# Mutating a minibinder against a Sphingobacterium transcriptional repressor

The target was a transcriptional repressor from Sphingobacterium.

Target sequence: MKKNEADPKQKSIGEASQEALTSQVYEKLINHNFIVNKQRKIVIEGLISQEERTTAEQLWLKIYKTKKISITTVYNTLNILCRNGIAYKFYDEINQAFYMIDQTFFL

Starting binder sequence: LEELRRQLRGKQDEFERKLARLSPANQDMVRRRQQDKDRDVAAMGFSEEDTLIAQTPLYQLQINLADRLIAQEAAAAQ

Modelled complex:
């Protein structure tokens, strides 16, 4: 009769949570005197929405499908995020660079 | 469009020349990385123009990696 648990789709506030997380990132960067233009916002939003590790190239391709930004913009933005402790970079056993949001930033 | 095709062919040729200078293990690794990028681009469903635009810098990335590996192999041979 009654559903017995929350449907993950009813948690579409995950999108609202992503907006809140994105705003925290912007505040952090602005407070450290970084310019947060539209292109950087696109990359930040893309990274937050990934929820799993990504290479810069995979992130760029997903963004490029709808927004024609340069791969250099993606690299530069990811580096800024890492310098500010918002994301971290790590390498796998074949020296491929991955990026991920640092979960502790939001705590 | 024809210019974009020529640019990509040039990068693909350079990529193969650089790979040939690497040890078999590093050749296989760099080939696998480029194959993954080719698959990623194909999955996007881009037009031919956007495919050419996207693939060219991805090949340049692997050329840069190959150059670093060539230098590392040369240093290790000393």
């Amino acid at each position: 009769m009654k559903k017995n648990e929350a449907d993950p789709k009813q948690k579409s506030i995950g999108e609202a949570s992503q907006e809140a997380l994105t705003s925290q990132v912007y505040e952090k960067l602005i407070n450290h005197n970084f310019i947060v233009n539209k292109q950087r916002k696109i990359v930040i939003e893309g990274l937050i929405s990934q929820e799993e590790r990504t290479t810069a190239e995979q992130l760029w391709l997903k963004i490029y499908k709808t927004k024609k930004i340069s791969i250099t913009t993606v690299y530069n933005t990811l580096n800024i995020l890492c310098r500010n402790g918002i994301a971290y970079k790590f390498y796998d056993e074949i020296n491929q660079a991955f990026y991920m949001i640092d979960q502790t930033f939001f705590l | 469009l024809e210019e974009l095709r020529r640019q990509l062919r040039g990068k693909q040729d350079e990529f193969e020349r650089k790979l040939a200078r690497l040890s078999p293990a590093n050749q296989d690794m760099v080939r696998r990385r480029q194959q993954d990028k080719d698959r990623d681009v194909a999955a996007m469903g881009f037009s031919e123009e956007d495919t050419l635009i996207a693939q060219t810098p991805l090949y340049q990335l692997q050329i840069n990696l190959a150059d670093r590996l060539i230098a590392q192999e040369a240093a290790a041979a000393q």

All structures and binding effects described here were predicted by computation, and none was measured.

## 1. F46D

Binder F46, in the loop between helices 2 and 3, lay against target Y64 and K65. Replacing it with aspartate was predicted to impair binding severely, and the starting design remained the baseline. The variant could not be placed reliably on the target. A small, charged side chain was probably a poor substitute for a ring that covered a tyrosine and the hydrocarbon stem of a lysine.

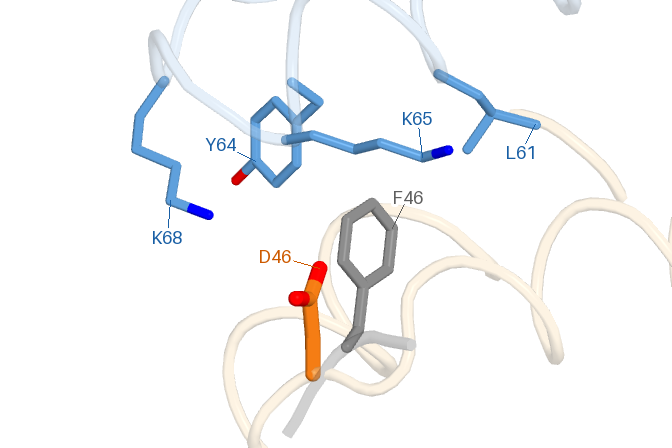
F46D is shown with the old side chain in gray, the new one in orange, and target L61, Y64, K65 and K68 in blue. In every panel, a dashed line is a polar contact in that particular model; the text goes by what most predictions agree on, which may be fewer bonds.

## 2. R32L

Binder R32, on helix 2, had no consistent partner on the target. Leucine left predicted binding about the same and was not kept. It found no lasting contact either, and binder M29 lost its packing against target I94, which suggested that this contact contributed little.

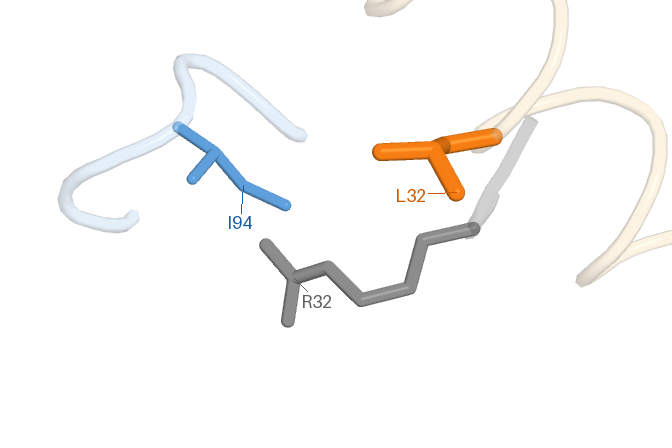
R32L is shown near target I94.

## 3. F46H

Histidine replaced binder F46, the loop residue resting on target Y64 and K65. The mutation was predicted to impair binding greatly and was discarded. No dependable bound arrangement emerged. Histidine is aromatic but smaller and more polar than phenylalanine, so this result and F46D together pointed to a need for a large nonpolar surface.

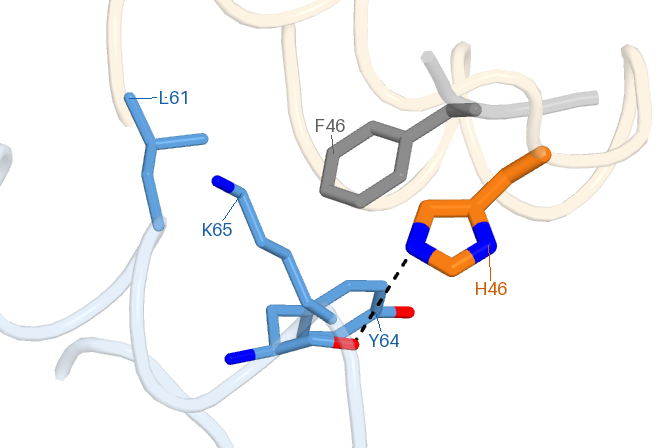
F46H is shown with target L61, Y64 and K65.

## 4. L61Q

The binder's L61, on helix 3, touched target E57. Changing it to glutamine had no appreciable effect on predicted binding, so leucine stayed. Glutamine retained the E57 contact and both packed against and hydrogen-bonded to target Y75. The new bond may only have repaid the cost of taking polar groups out of water.

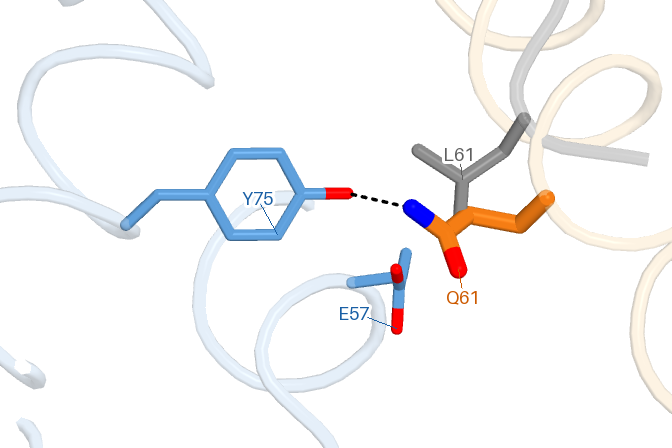
Binder L61Q is shown with target E57 and Y75.

## 5. R33N

Binder R33, on helix 2, leaned against I94 and Q96 of the target. With asparagine in its place, predicted binding was essentially unchanged, and the baseline stood. The shorter side chain gave up that packing but hydrogen-bonded to Q96, perhaps making a roughly even trade.

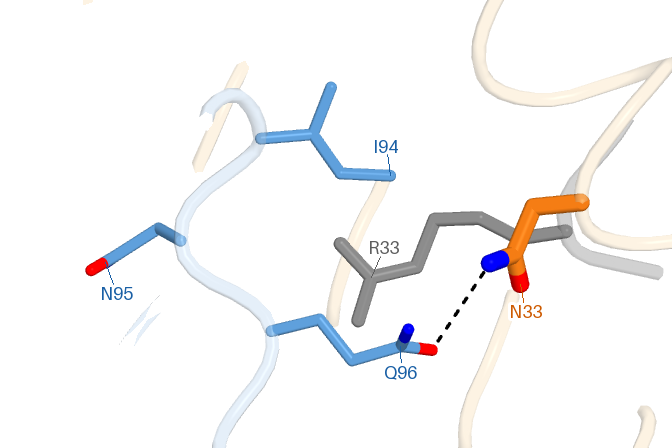
R33N is shown with target I94, N95 and Q96.

## 6. L58Q

Glutamine was substituted for binder L58, a helix 3 residue that sat against target E57. This was predicted to impair binding, and leucine was retained. The variant's position on the target was too uncertain to assign contacts. Although glutamate has a charged tip, its stem is nonpolar, and leucine may have suited that surface or supported the binder's own fold better than an amide did.

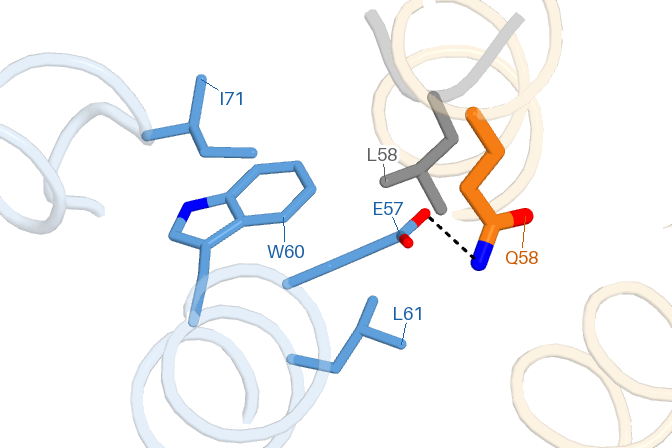
L58Q is shown with target E57, W60, L61 and I71.

## 7. R32G

Binder R32, still without a regular target contact, was reduced to glycine. Predicted binding hardly moved, and the mutation was not adopted. Glycine made no stable contact, while binder M29 and R33 both stopped packing against target I94. This design apparently depended little on those contacts and tolerated a residue that usually weakens helices.

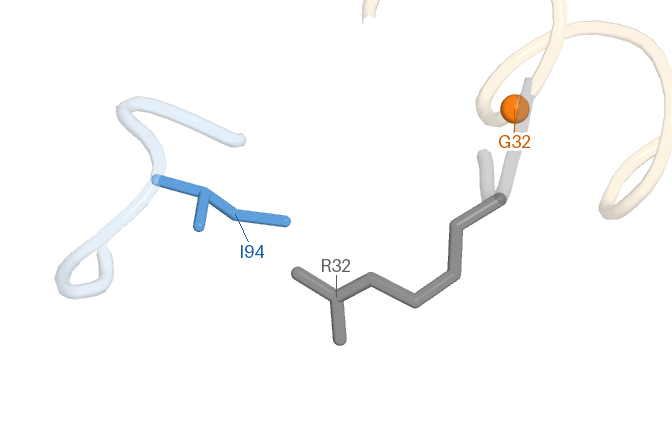
R32G is shown near target I94.

## 8. P57V

Binder P57 lay within helix 3, against target W60. Valine there was predicted to improve binding greatly, and the variant became the baseline. V57 kept the W60 contact and also reached target I71, while binder M44 gained packing against target K65. The branched hydrocarbon probably fitted this nonpolar patch better. Removing proline also restored a backbone amide hydrogen, which may have steadied the helix.

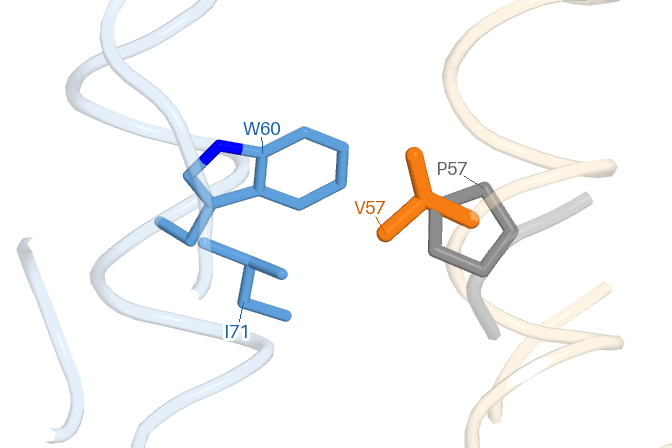
P57V is shown with target W60 and I71.

## 9. R33Y/F46M/V57I

Three binder residues changed together. In the new baseline, R33 hydrogen-bonded to the backbone of target I94 and N95 and touched Q96, F46 covered target L61, Y64 and K65, and V57 met target W60 and I71. The combination was predicted to impair binding and was dropped.

Y33 exchanged the backbone bonds for a hydrogen bond to target D92 and packed against I94 and Q96. M46 held only K65, whereas I57 kept both of valine's partners. Reduced coverage at position 46 was a plausible cause, given the earlier F46 variants, but no mutation's share could be separated.

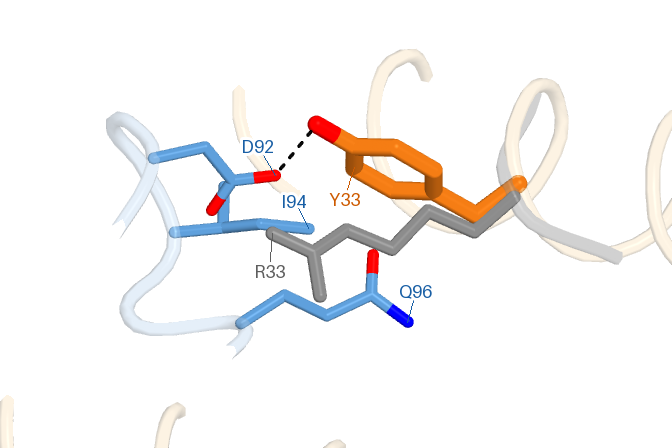
R33Y is shown with target D92, I94 and Q96, with the old binder laid onto the new pose.

## 10. M44P

Binder M44, near the end of helix 2, contacted target L61 and K65. Proline was predicted neither to improve nor to impair binding noticeably, so methionine stayed. P44 lost both packing contacts, but its backbone hydrogen-bonded to K65. That bond may have compensated, and proline may have been less disruptive beside the loop than it would be in mid-helix.

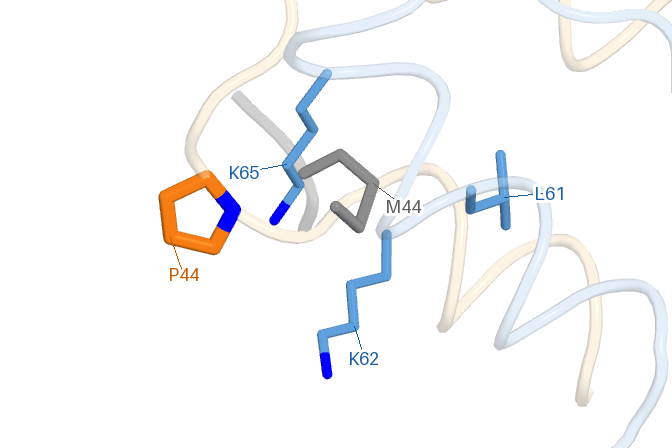
M44P is shown with target L61, K62 and K65.

## 11. V41A

Binder V41, on helix 2, nestled against target L61. Trimming it to alanine was predicted to impair binding, and the baseline was unchanged. A41 only grazed L61, although binder K37 gained a contact with target E57. Valine's two methyl groups probably filled a space that alanine left open.

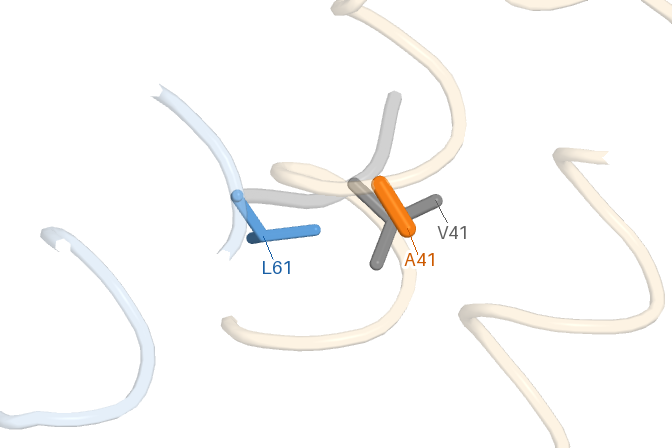
V41A is shown with target L61.

## 12. D36R

Binder D36, on helix 2, made no persistent contact with the target. Reversing its charge with arginine was predicted to improve binding, and D36R joined P57V in the baseline. R36 formed a salt bridge with target D92 and lay along I94. Elsewhere, binder R32 gained packing against I94, as did binder D40 against target Q58. The long, positive side chain probably reached an acidic patch that the short, negative aspartate could not use.

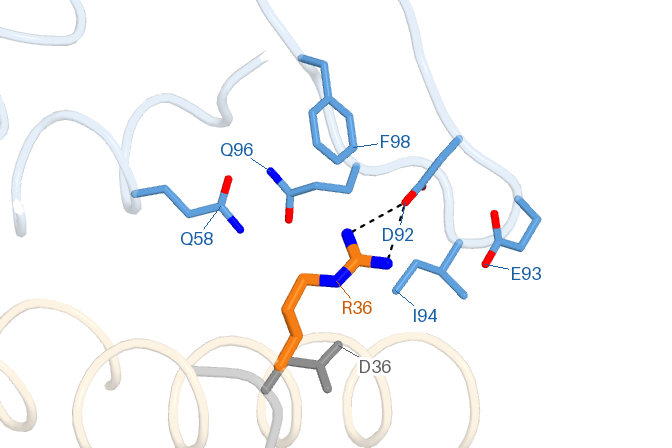
D36R is shown with target Q58, D92, E93, I94, Q96 and F98.

## 13. R32N/R33F/F46L

Binder R32 and R33 now both touched target I94, with R33 also contacting Q96 and bonding to the backbone of I94 and N95. Binder F46 still spanned target L61, Y64 and K65. Changing the three to asparagine, phenylalanine and leucine, respectively, was predicted to impair binding sharply, and none was carried forward.

N32 scarcely reached I94, F33 kept only Q96, and L46 kept only K65. Binder R36 lost its I94 packing, and binder M44 swapped packing against K65 for a backbone hydrogen bond. Both ends of the interface seemed to have loosened, though the individual effects remained unresolved.

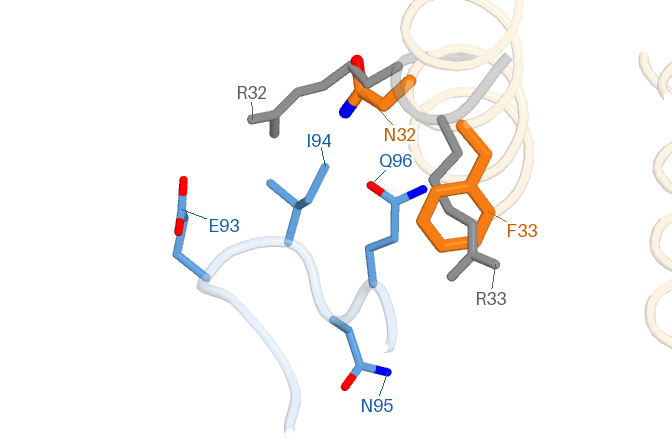
R33F and R32N are shown with target E93, I94, N95 and Q96.

## 14. R32I

Isoleucine replaced binder R32, which rested on target I94. Predicted binding stayed level, and arginine was kept. I32 made the same contact, presumably standing in for the nonpolar stem of arginine. As with leucine and glycine earlier, the side chain at this position appeared to matter little.

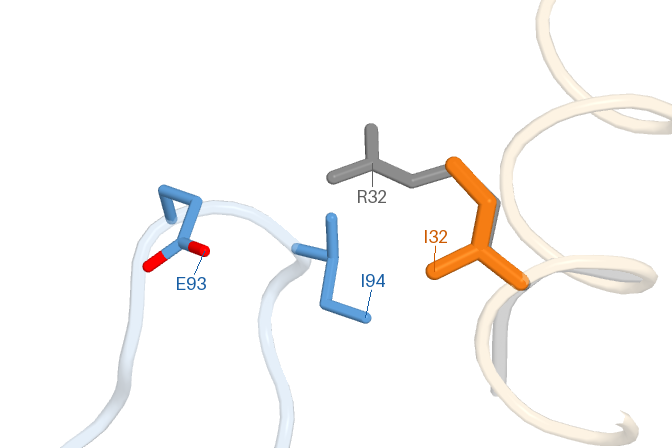
R32I is shown with target E93 and I94.

## 15. R33M/D40V/L58P

This variant altered binder R33, which engaged target I94, N95 and Q96; binder D40, which touched and hydrogen-bonded to target Q58; and binder L58, which now lay against target E57 and W60. Together the mutations were predicted to impair binding severely and were rejected. No trustworthy complex was obtained. Methionine and valine could not supply the former side-chain hydrogen bonds, and proline might have distorted helix 3, so any of them could have contributed.

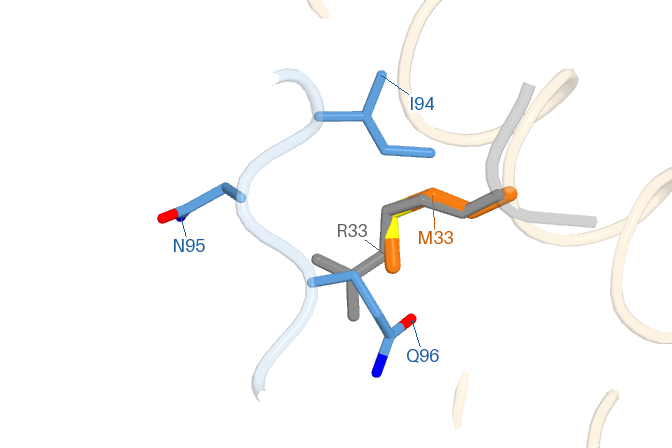
R33M is shown with target I94, N95 and Q96, with the variant laid onto the earlier design's pose.

## 16. I53T/A54V/L65Y

All three mutations fell on binder helix 3, where I53 brushed target Y64, A54 contacted target W60, and L65 had no steady partner. The set was predicted to improve binding and became the baseline.

T53 still only skimmed Y64, but V54 reached target W60, L61 and Y64, and Y65 hydrogen-bonded to target N95. Binder M44 gained a backbone hydrogen bond to target K65, while binder R33 lost its packing against Q96. Fuller packing by valine and the added reach of tyrosine were both plausible reasons, but neither was tested alone.

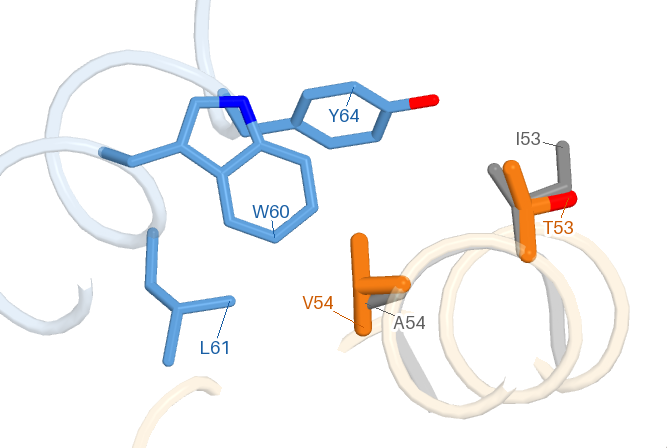
A54V and I53T are shown with target W60, L61 and Y64.

## The resulting design

The best design carried D36R/I53T/A54V/P57V/L65Y. These mutations together were predicted to improve binding greatly over the start, and the interface was modelled with confidence.

Final binder sequence: LEELRRQLRGKQDEFERKLARLSPANQDMVRRRQQRKDRDVAAMGFSEEDTLTVQTVLYQLQINYADRLIAQEAAAAQ

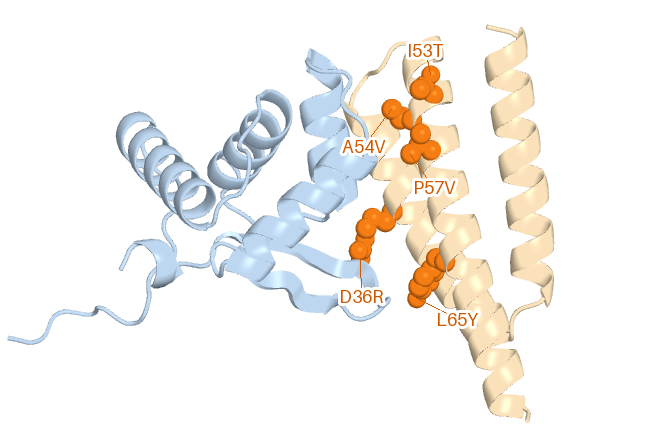
The whole final complex is shown with the target in pale blue, the binder in pale orange, and side chains that differ from the start as orange spheres.

## What this target wants from a binder

The predictions favored close nonpolar packing over target W60, L61, Y64, I71 and the stem of K65. On the binder, this meant phenylalanine at 46, valine at 41 and 57, and leucine at 58. Valine at 54 extended that packing, though its predicted benefit was seen only alongside T53 and Y65.

Around target D92 to Q96, the predictions favored long side chains with polar tips. Arginine at binder position 36 paired with D92 while covering I94. Binder R33 and Y65 supplied hydrogen bonds nearby, although asparagine was tolerated at 33 in the starting design. Salt bridges from binder K37 and D50 to target E57 and K68, respectively, were modelled but never tested by mutation.

The changes to avoid were replacing binder F46, shrinking V41, putting glutamine at 58, and leaving proline at 57 or aspartate at 36. Single substitutions at binder positions 32, 44 and 61 made little predicted difference, even when they added a hydrogen bond.